Biochemist: How does a binder hold a surface that mixes hydrophobic side chains, charged groups and exposed backbone? That is the problem posed by this site on the transcriptional regulator kdgR from Pseudomonadota.

The target sequence is: MNYIVDSVDSALKLLSLVAEHPGLGVTELSNRLGINKSRTYRMLCTLEHNRFVLQDERTTTYALGPQAFVIGVAASQQNILVRAAQKHMLTLNQAINETVVLRVPEGLETVCVARCETTHQVRSVGSVGNRRPLSSGASGKLLLAFSQDAIRNEFFARMKHVPVAADAMAFADELSAVARKGYAMSAGEVTSGAVAIAVPVRDVSGEVVAALSISGPEARISRIEIPDYLERLQACSRQISAELGYTGGAGAPAPFQAQANKVA

The starting nanobody is: EVQLVESGGGLVQPGGSLTLSCAASGSRLFVLDAAWYRQAPGKKRELVAEINVLGGTKYMDSVKGRFTISRDNAKNSVYLQMNSLRAEDTAVYYCAAQILIFGRGSLDHWGQGTLVTVSS

Predicted complex (target, then binder):
Amino acid sequence: MNYIVDSVDSALKLLSLVAEHPGLGVTELSNRLGINKSRTYRMLCTLEHNRFVLQDERTTTYALGPQAFVIGVAASQQNILVRAAQKHMLTLNQAINETVVLRVPEGLETVCVARCETTHQVRSVGSVGNRRPLSSGASGKLLLAFSQDAIRNEFFARMKHVPVAADAMAFADELSAVARKGYAMSAGEVTSGAVAIAVPVRDVSGEVVAALSISGPEARISRIEIPDYLERLQACSRQISAELGYTGGAGAPAPFQAQANKVA
Amino acid sequence: EVQLVESGGGLVQPGGSLTLSCAASGSRLFVLDAAWYRQAPGKKRELVAEINVLGGTKYMDSVKGRFTISRDNAKNSVYLQMNSLRAEDTAVYYCAAQILIFGRGSLDHWGQGTLVTVSS
């Protein structure tokens, strides 16, 4: 059970920190890890020796090195989900010319694992590997809605901006609707003026393993485009899920069931 | 603030027709899924018809072939065309919809209801 090698664990955490916050020096990295500067420096030297990080000699700050890229490419090529998704995402992106993103859950966050960019100048910001909290955005709401109870319970226990039970109840109701209808939307929640639509990707077991989404500005993704884009996104998701072995029904979505009239 | 406003109810003879309308009032919003419910005196509220964001529809058995639900996304409006009306269709009809509000997310809303009376 306790077979964790402490020095390896610390170095891997340091590597992850450099990936998330490039351009930090030894002092700031040491402070964030809670590990003294001497030990942090030696770990950085070890990571640099293996080309996982590089030091900018002018600023004495660190960023990922080329070995991180090599490992990431190999991991992507071994990833059945990403391989199954790429051509379908590209086809969708070419048809609508909006950004198409694939995100997977990791703890209380989402991670972008594949992305097809729009050619428009005004577009969503992001990159493969970027993380976002489950709390907002179409992909986060979708993955949270289909997550295990333990994850949702932990999410609500840690929710900093829920001083009022009504806000938590409204969000829980929104997640219930997402789970029932099989899609999520966001409008201005992550980026002002942006609209996003997300749908689930399922594996052979029927479990939701990823969120597939379209995003772009409200000016291009309005109430006129939303139904068409949702239908196309669902079709794309069905193709990806089929390649992952999902044979479950494209059965009718659950019926709409409005909440009971609230006491005035 | 967002309101669903029903209209089109009234008194009609058996065999007649009515068109109910439900309009979402407000700016920067989009009606997602919507439905019509009805409640006759002394009875429980029942789902009459629903229409999803893609235009797919579903009806209770007793109104199939007589009622048609439709939507106009440009006007954020939902309609119920009621034909071949019968006395048992007499009820207060309620519009319900999930509405995406830009900057706020999506929430369920109910209208105030509109009375339909079918009698000789």

Structural biologist: The site spans helices, strands and loops, including the target's C-terminal tail. All the structures and effects here are model predictions, untested by experiment. Numbering runs sequentially along each chain, without an antibody scheme. Each candidate carries one swap and is compared with the reference, the best design so far.

Biochemist: What does L54F do in the binder's CDR2?

Structural biologist: It is predicted to be severely damaging. L54 rests against the target's helical residues P227, L230 and E231, whereas the phenylalanine candidate has no reliable pose. The rigid ring may fit this surface poorly, though there are no new contacts to judge by.

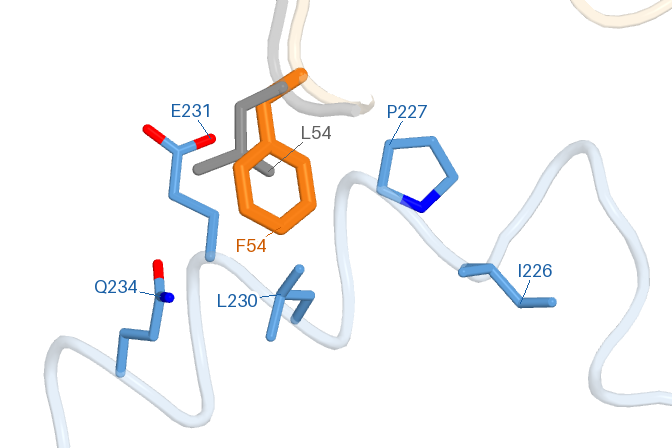
L54F is overlaid on the reference pose near target P227, L230 and E231, with the old side chain gray, the new one orange and target residues blue. In every panel, a dashed line is a polar contact in that particular model; the discussion ignores those that don't recur across predictions.

Biochemist: And G103V, in CDR3?

Structural biologist: That ranks far lower. G103 makes a backbone-to-backbone hydrogen bond with target A187, and with valine the complex cannot be placed confidently. A branched side chain could hinder the close approach or loop shape that this bond requires.

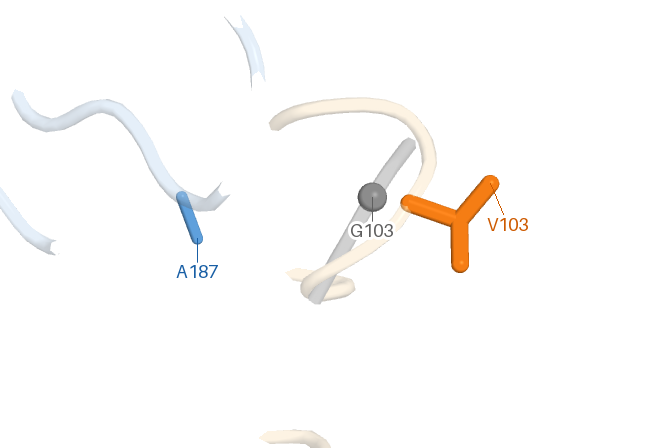
G103V is shown beside target A187.

Biochemist: What about D33S in CDR1?

Structural biologist: It is computed to be strongly unfavorable. D33 lies against F256 in the target's tail, and serine leaves the binding arrangement uncertain. That contact alone does not explain why aspartate matters so much.

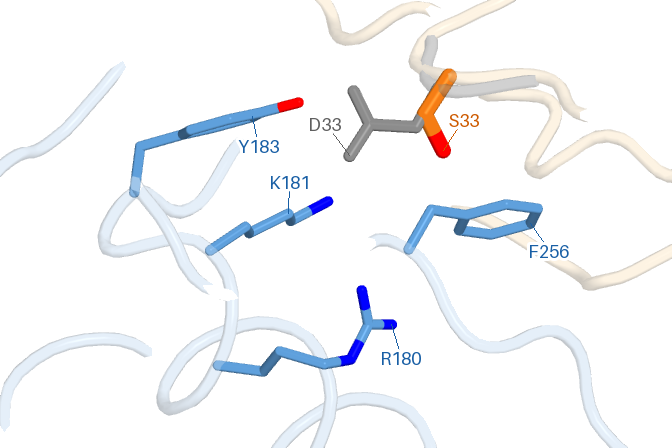
D33S is superimposed on the reference pose near target K181, Y183 and F256.

Biochemist: Staying in CDR1, how does R28N fare?

Structural biologist: It is predicted to diminish binding sharply. R28 forms a salt bridge with target E218, and no dependable pose emerges with asparagine. The shorter, neutral amide cannot supply that charge pairing, which is a plausible cause.

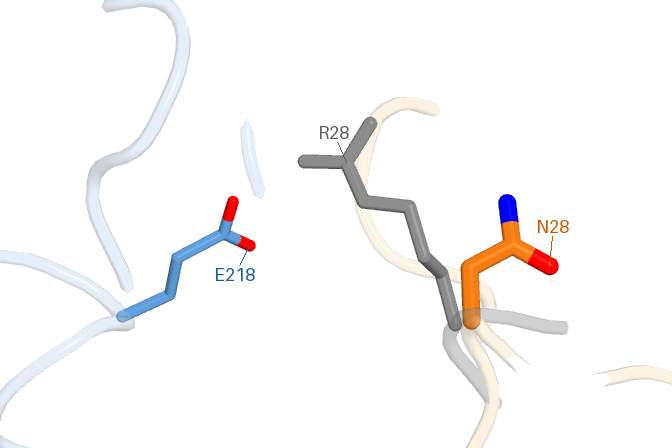
R28N appears with target E218.

Biochemist: What happens with D108L in CDR3?

Structural biologist: It is predicted to be tolerated, with no real gain, so the starting design remains the reference. D108 touches target Q259 and hydrogen-bonds to its backbone, while leucine lies against F256 and A258. Elsewhere, binder R104 gains a backbone bond to target A187, but binder Q98 loses its bond to K181. Such exchanges may roughly cancel.

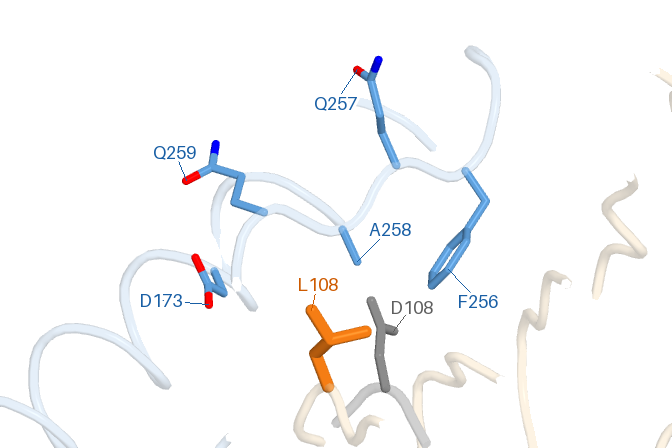
D108L is shown with target F256, A258 and Q259.

Biochemist: How about V53I in CDR2?

Structural biologist: This candidate ranks far higher and becomes the reference. Both residues contact target Y183, so the partner is unchanged. Isoleucine keeps valine's branching and adds a carbon, which may fill the space beside the aromatic ring better. The gain comes even though binder L32 loses contact with target M185, and binder F102 with V195.

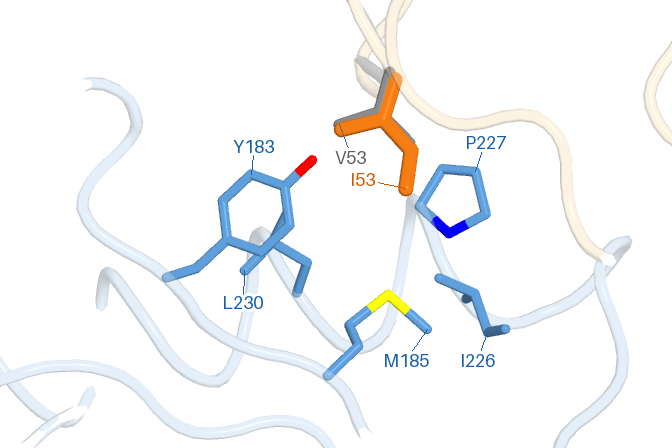
V53I is drawn among target Y183, M185, I226 and L230.

Biochemist: What does F102T do in CDR3?

Structural biologist: It is predicted to be advantageous and is carried forward with V53I. Phenylalanine spreads across target A187, G188, G193 and E218, while threonine keeps only A187. Meanwhile, binder F30 reaches target E218, L32 regains M185, and R45 meets V263. The smaller residue may let other parts of the binder settle against the target.

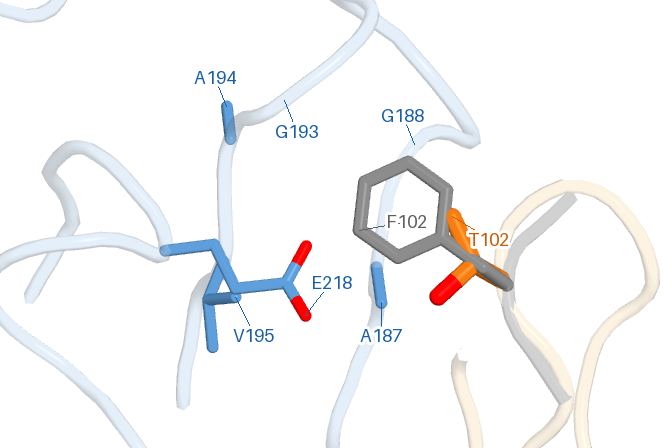
F102T appears beside target A187, G188, G193 and E218.

Biochemist: And L100W, in the same loop?

Structural biologist: The swap is computed to be highly unfavorable. L100 lies along the target strand at M185, S186 and A187, and the tryptophan candidate finds no convincing placement. Its indole is probably too bulky for that space, even though both side chains are hydrophobic.

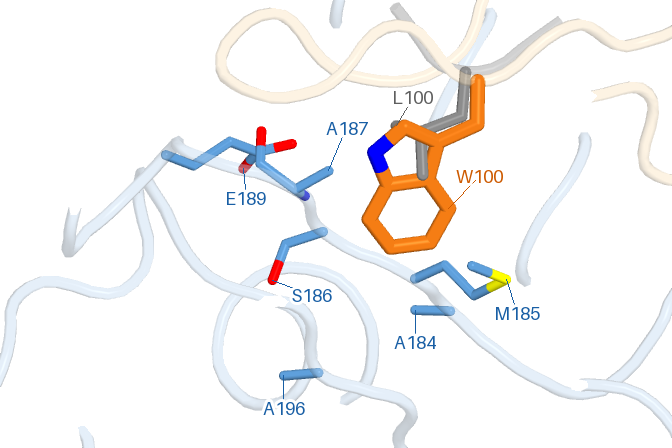
L100W is laid onto the reference pose alongside target M185, S186 and A187.

Biochemist: Further along CDR3, what comes of L107G?

Structural biologist: It is predicted to boost binding, and it joins the reference. Leucine touches target A170, whereas glycine has no persistent target contact. In the binder's framework, however, A74 now meets target I224, and W110 gains a hydrogen bond to the backbone of Q259. The benefit seems indirect, perhaps from reduced bulk or greater backbone freedom.

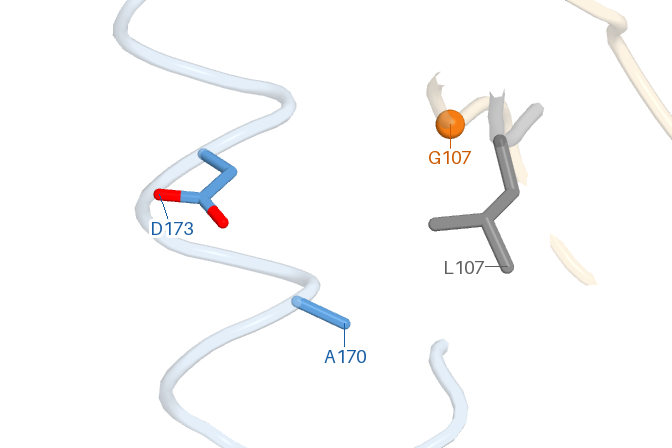
L107G is shown near target A170 and D173.

Biochemist: How does T102Y compare?

Structural biologist: It ranks about level, so threonine stays. Tyrosine keeps target A187, adds G188, G193 and E218, and hydrogen-bonds to the G193 backbone. Among other shifts, binder F30 loses A187 and E218, and L32 loses M185. The ring appears to win its contacts partly at the expense of CDR1.

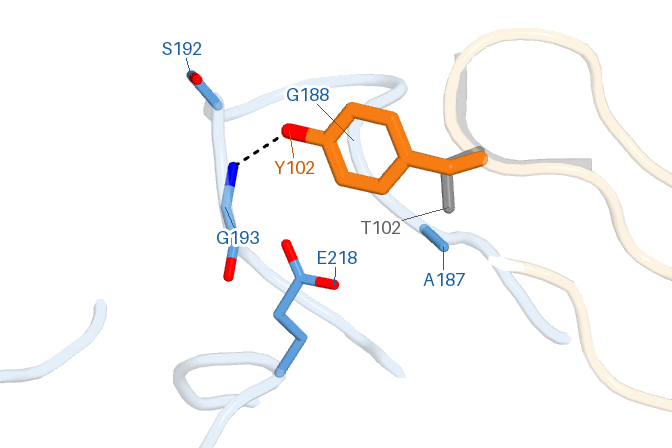
T102Y is drawn with target A187, G188, G193 and E218.

Biochemist: What if I53V puts valine back in CDR2?

Structural biologist: That ranks lower, and isoleucine is retained. Valine still touches target Y183, but binder F30 loses A187 and N73 no longer rests against R223, although L54 picks up E231. Isoleucine is thus preferred in both backgrounds, consistent with a better fit from its extra carbon.

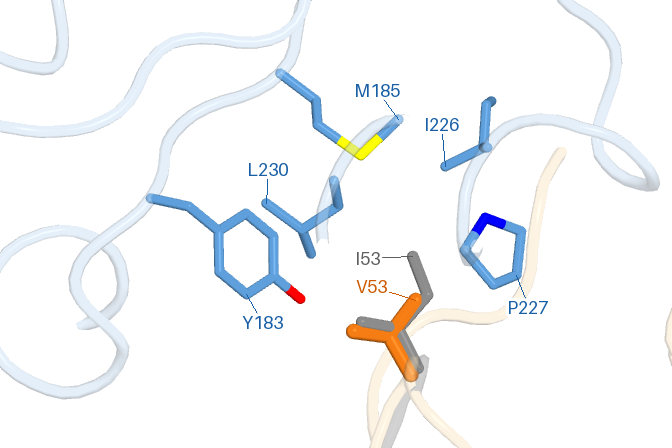
I53V appears among target Y183, M185, I226 and L230.

Biochemist: What is the effect of D108S?

Structural biologist: It is predicted to be damaging. In this reference, D108 contacts target A258 and bonds to the Q259 backbone, while serine has no stable partner. The pose shifts: binder D33 moves to target K181 and Y183, both D33 and A35 leave F256, and E50 leaves P255. Since leucine is tolerated in the starting design, enough size to engage the tail may matter more here than charge.

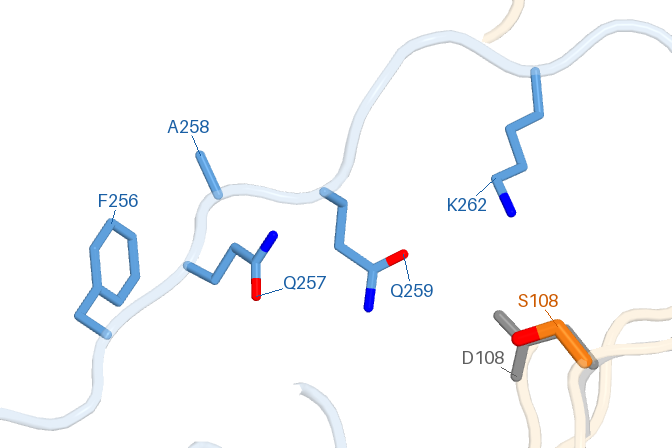
D108S is shown with target F256, A258 and Q259.

Biochemist: And T102F, restoring the starting residue?

Structural biologist: It is computed to be essentially neutral, leaving the reference unchanged. Phenylalanine keeps target A187 and adds V195 and E218, while binder F30 and L32 lose the same contacts as with tyrosine. Threonine's earlier advantage does not reappear with G107 present, so it may depend on the rest of the loop.

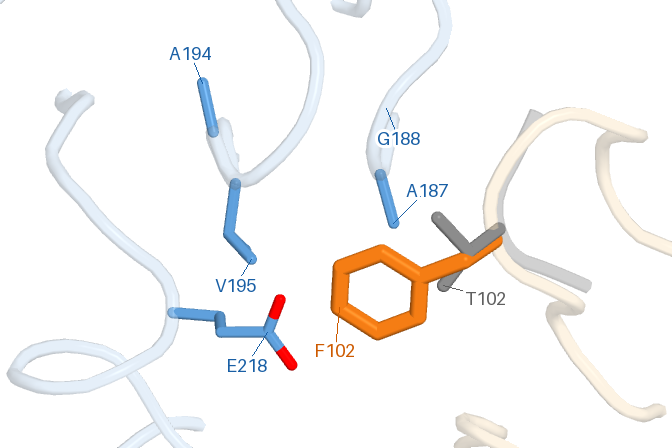
T102F is drawn beside target A187, V195 and E218.

Biochemist: Back in CDR1, how does F30R fare?

Structural biologist: It ranks much lower. F30 sits against target A187, E218, R223 and I226. Arginine keeps all but A187 and adds a hydrogen bond to the backbone of target I221. That bond probably cannot repay the cost of replacing a hydrophobic ring with a charge that prefers water.

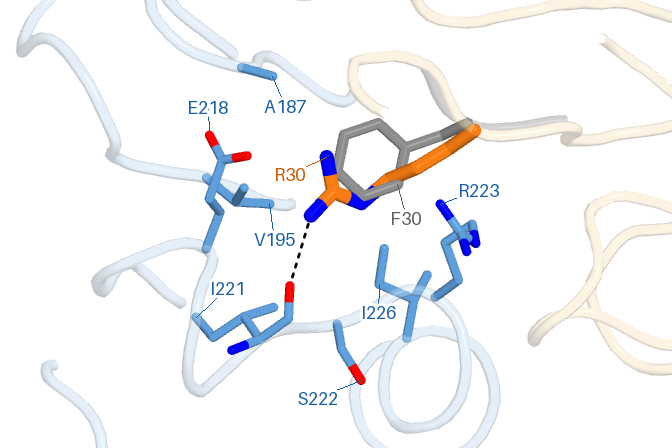
F30R appears among target A187, E218, I221, R223 and I226.

Biochemist: What about the opposite charge, F30D?

Structural biologist: It is predicted to diminish binding greatly. Aspartate forms a salt bridge with target R223 but gives up the ring's other partners. Binder A74 and W110 also lose their hydrogen bonds to target R223 and Q259, respectively. With either charge faring badly, broad nonpolar packing looks like this position's main contribution.

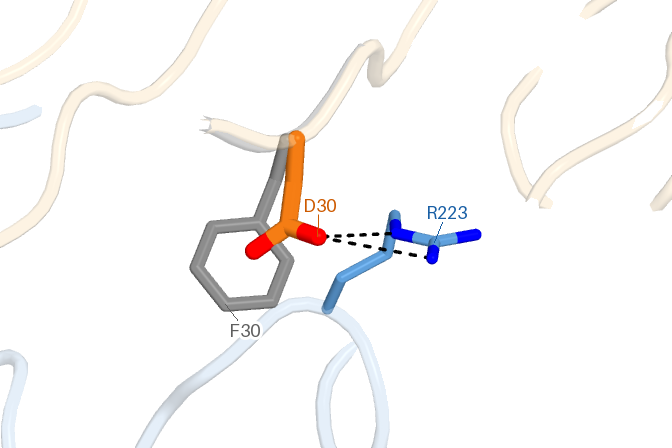
F30D is shown beside target R223, with the earlier binder laid onto the new pose.

Biochemist: What does G103F do in CDR3?

Structural biologist: It is computed to be very unfavorable. The backbone bond to target A187 survives, and the ring adds contacts with G188 and S192, while binder F30 loses A187. Those changes hardly explain so large a drop. Taken with the valine result, they suggest that the loop benefits from glycine's small size or unusual backbone angles.

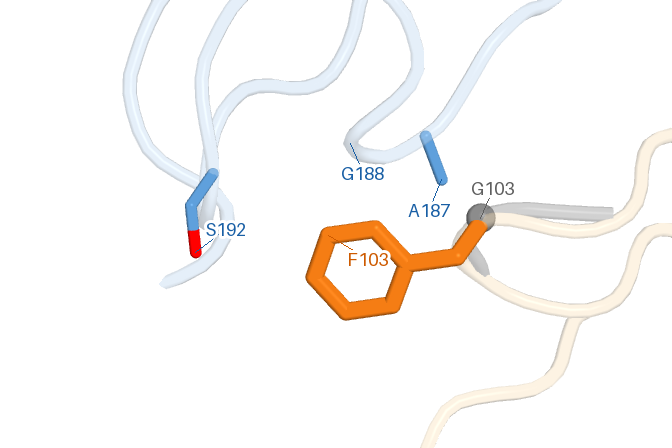
G103F is drawn with target A187, G188 and S192.

Biochemist: And nearby G105N?

Structural biologist: This candidate ranks lower and is not kept. Glycine only grazes target K141, V164, E174 and E189, whereas asparagine settles against F171 and E174. Binder F30 trades A187 for V195, and N73 loses its packing against R223. Accommodating the amide may disturb the fit elsewhere.

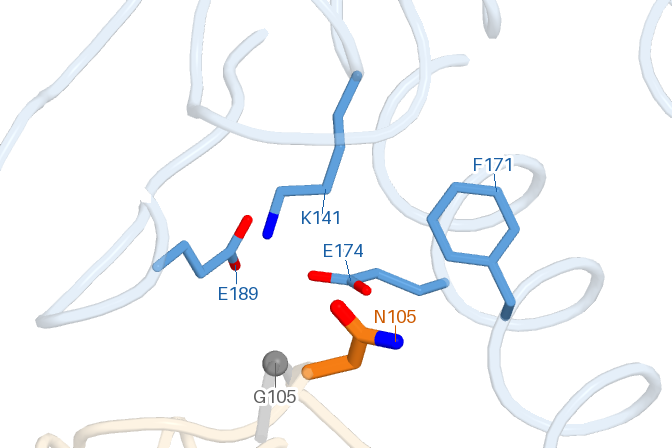
G105N appears near target K141, F171, E174 and E189.

Biochemist: Which design comes out best overall?

Structural biologist: The one carrying V53I, F102T and L107G. It ranks far higher than the start, and its interface is predicted with confidence.

Its sequence is: EVQLVESGGGLVQPGGSLTLSCAASGSRLFVLDAAWYRQAPGKKRELVAEINILGGTKYMDSVKGRFTISRDNAKNSVYLQMNSLRAEDTAVYYCAAQILITGRGSGDHWGQGTLVTVSS

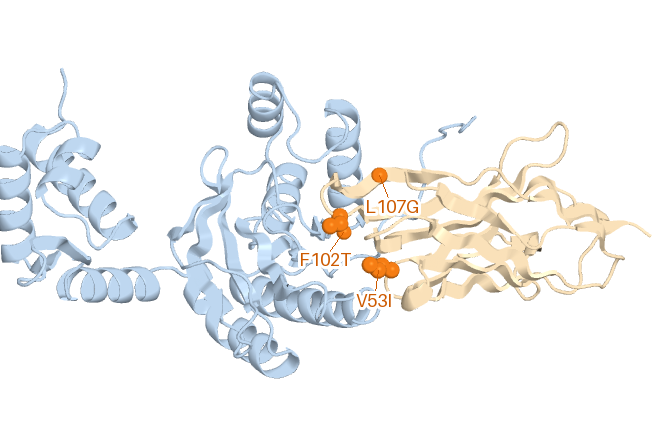
The whole final complex shows the target in pale blue and the binder in pale orange, with side chains that differ from the start as orange spheres.

Biochemist: So what does this target want from a binder?

Structural biologist: The predictions favor hydrophobic side chains of well-matched size: binder F30 against target A187, E218, R223 and I226, I53 against Y183, L54 against P227 and L230, and L100 along M185 to A187. They also favor binder R28 for its salt bridge to E218, and glycine at 103, where the backbone pairs with A187.

At the target's tail, they favor binder D33 beside F256 and a residue at 108 that stays in contact, as aspartate and leucine do. Binder E50 and W110 also bond to the tail's backbone, although no swap tests them. Within CDR3, glycine is preferred at 105 and 107, while 102 accepts threonine, tyrosine or phenylalanine in the final background.

The changes to avoid in the binder are charge at 30, large rings at 54 or 100, added bulk at 103, asparagine at 28 and serine at 33 or 108. A new contact deserves caution too, because in these models it often comes with the loss of another.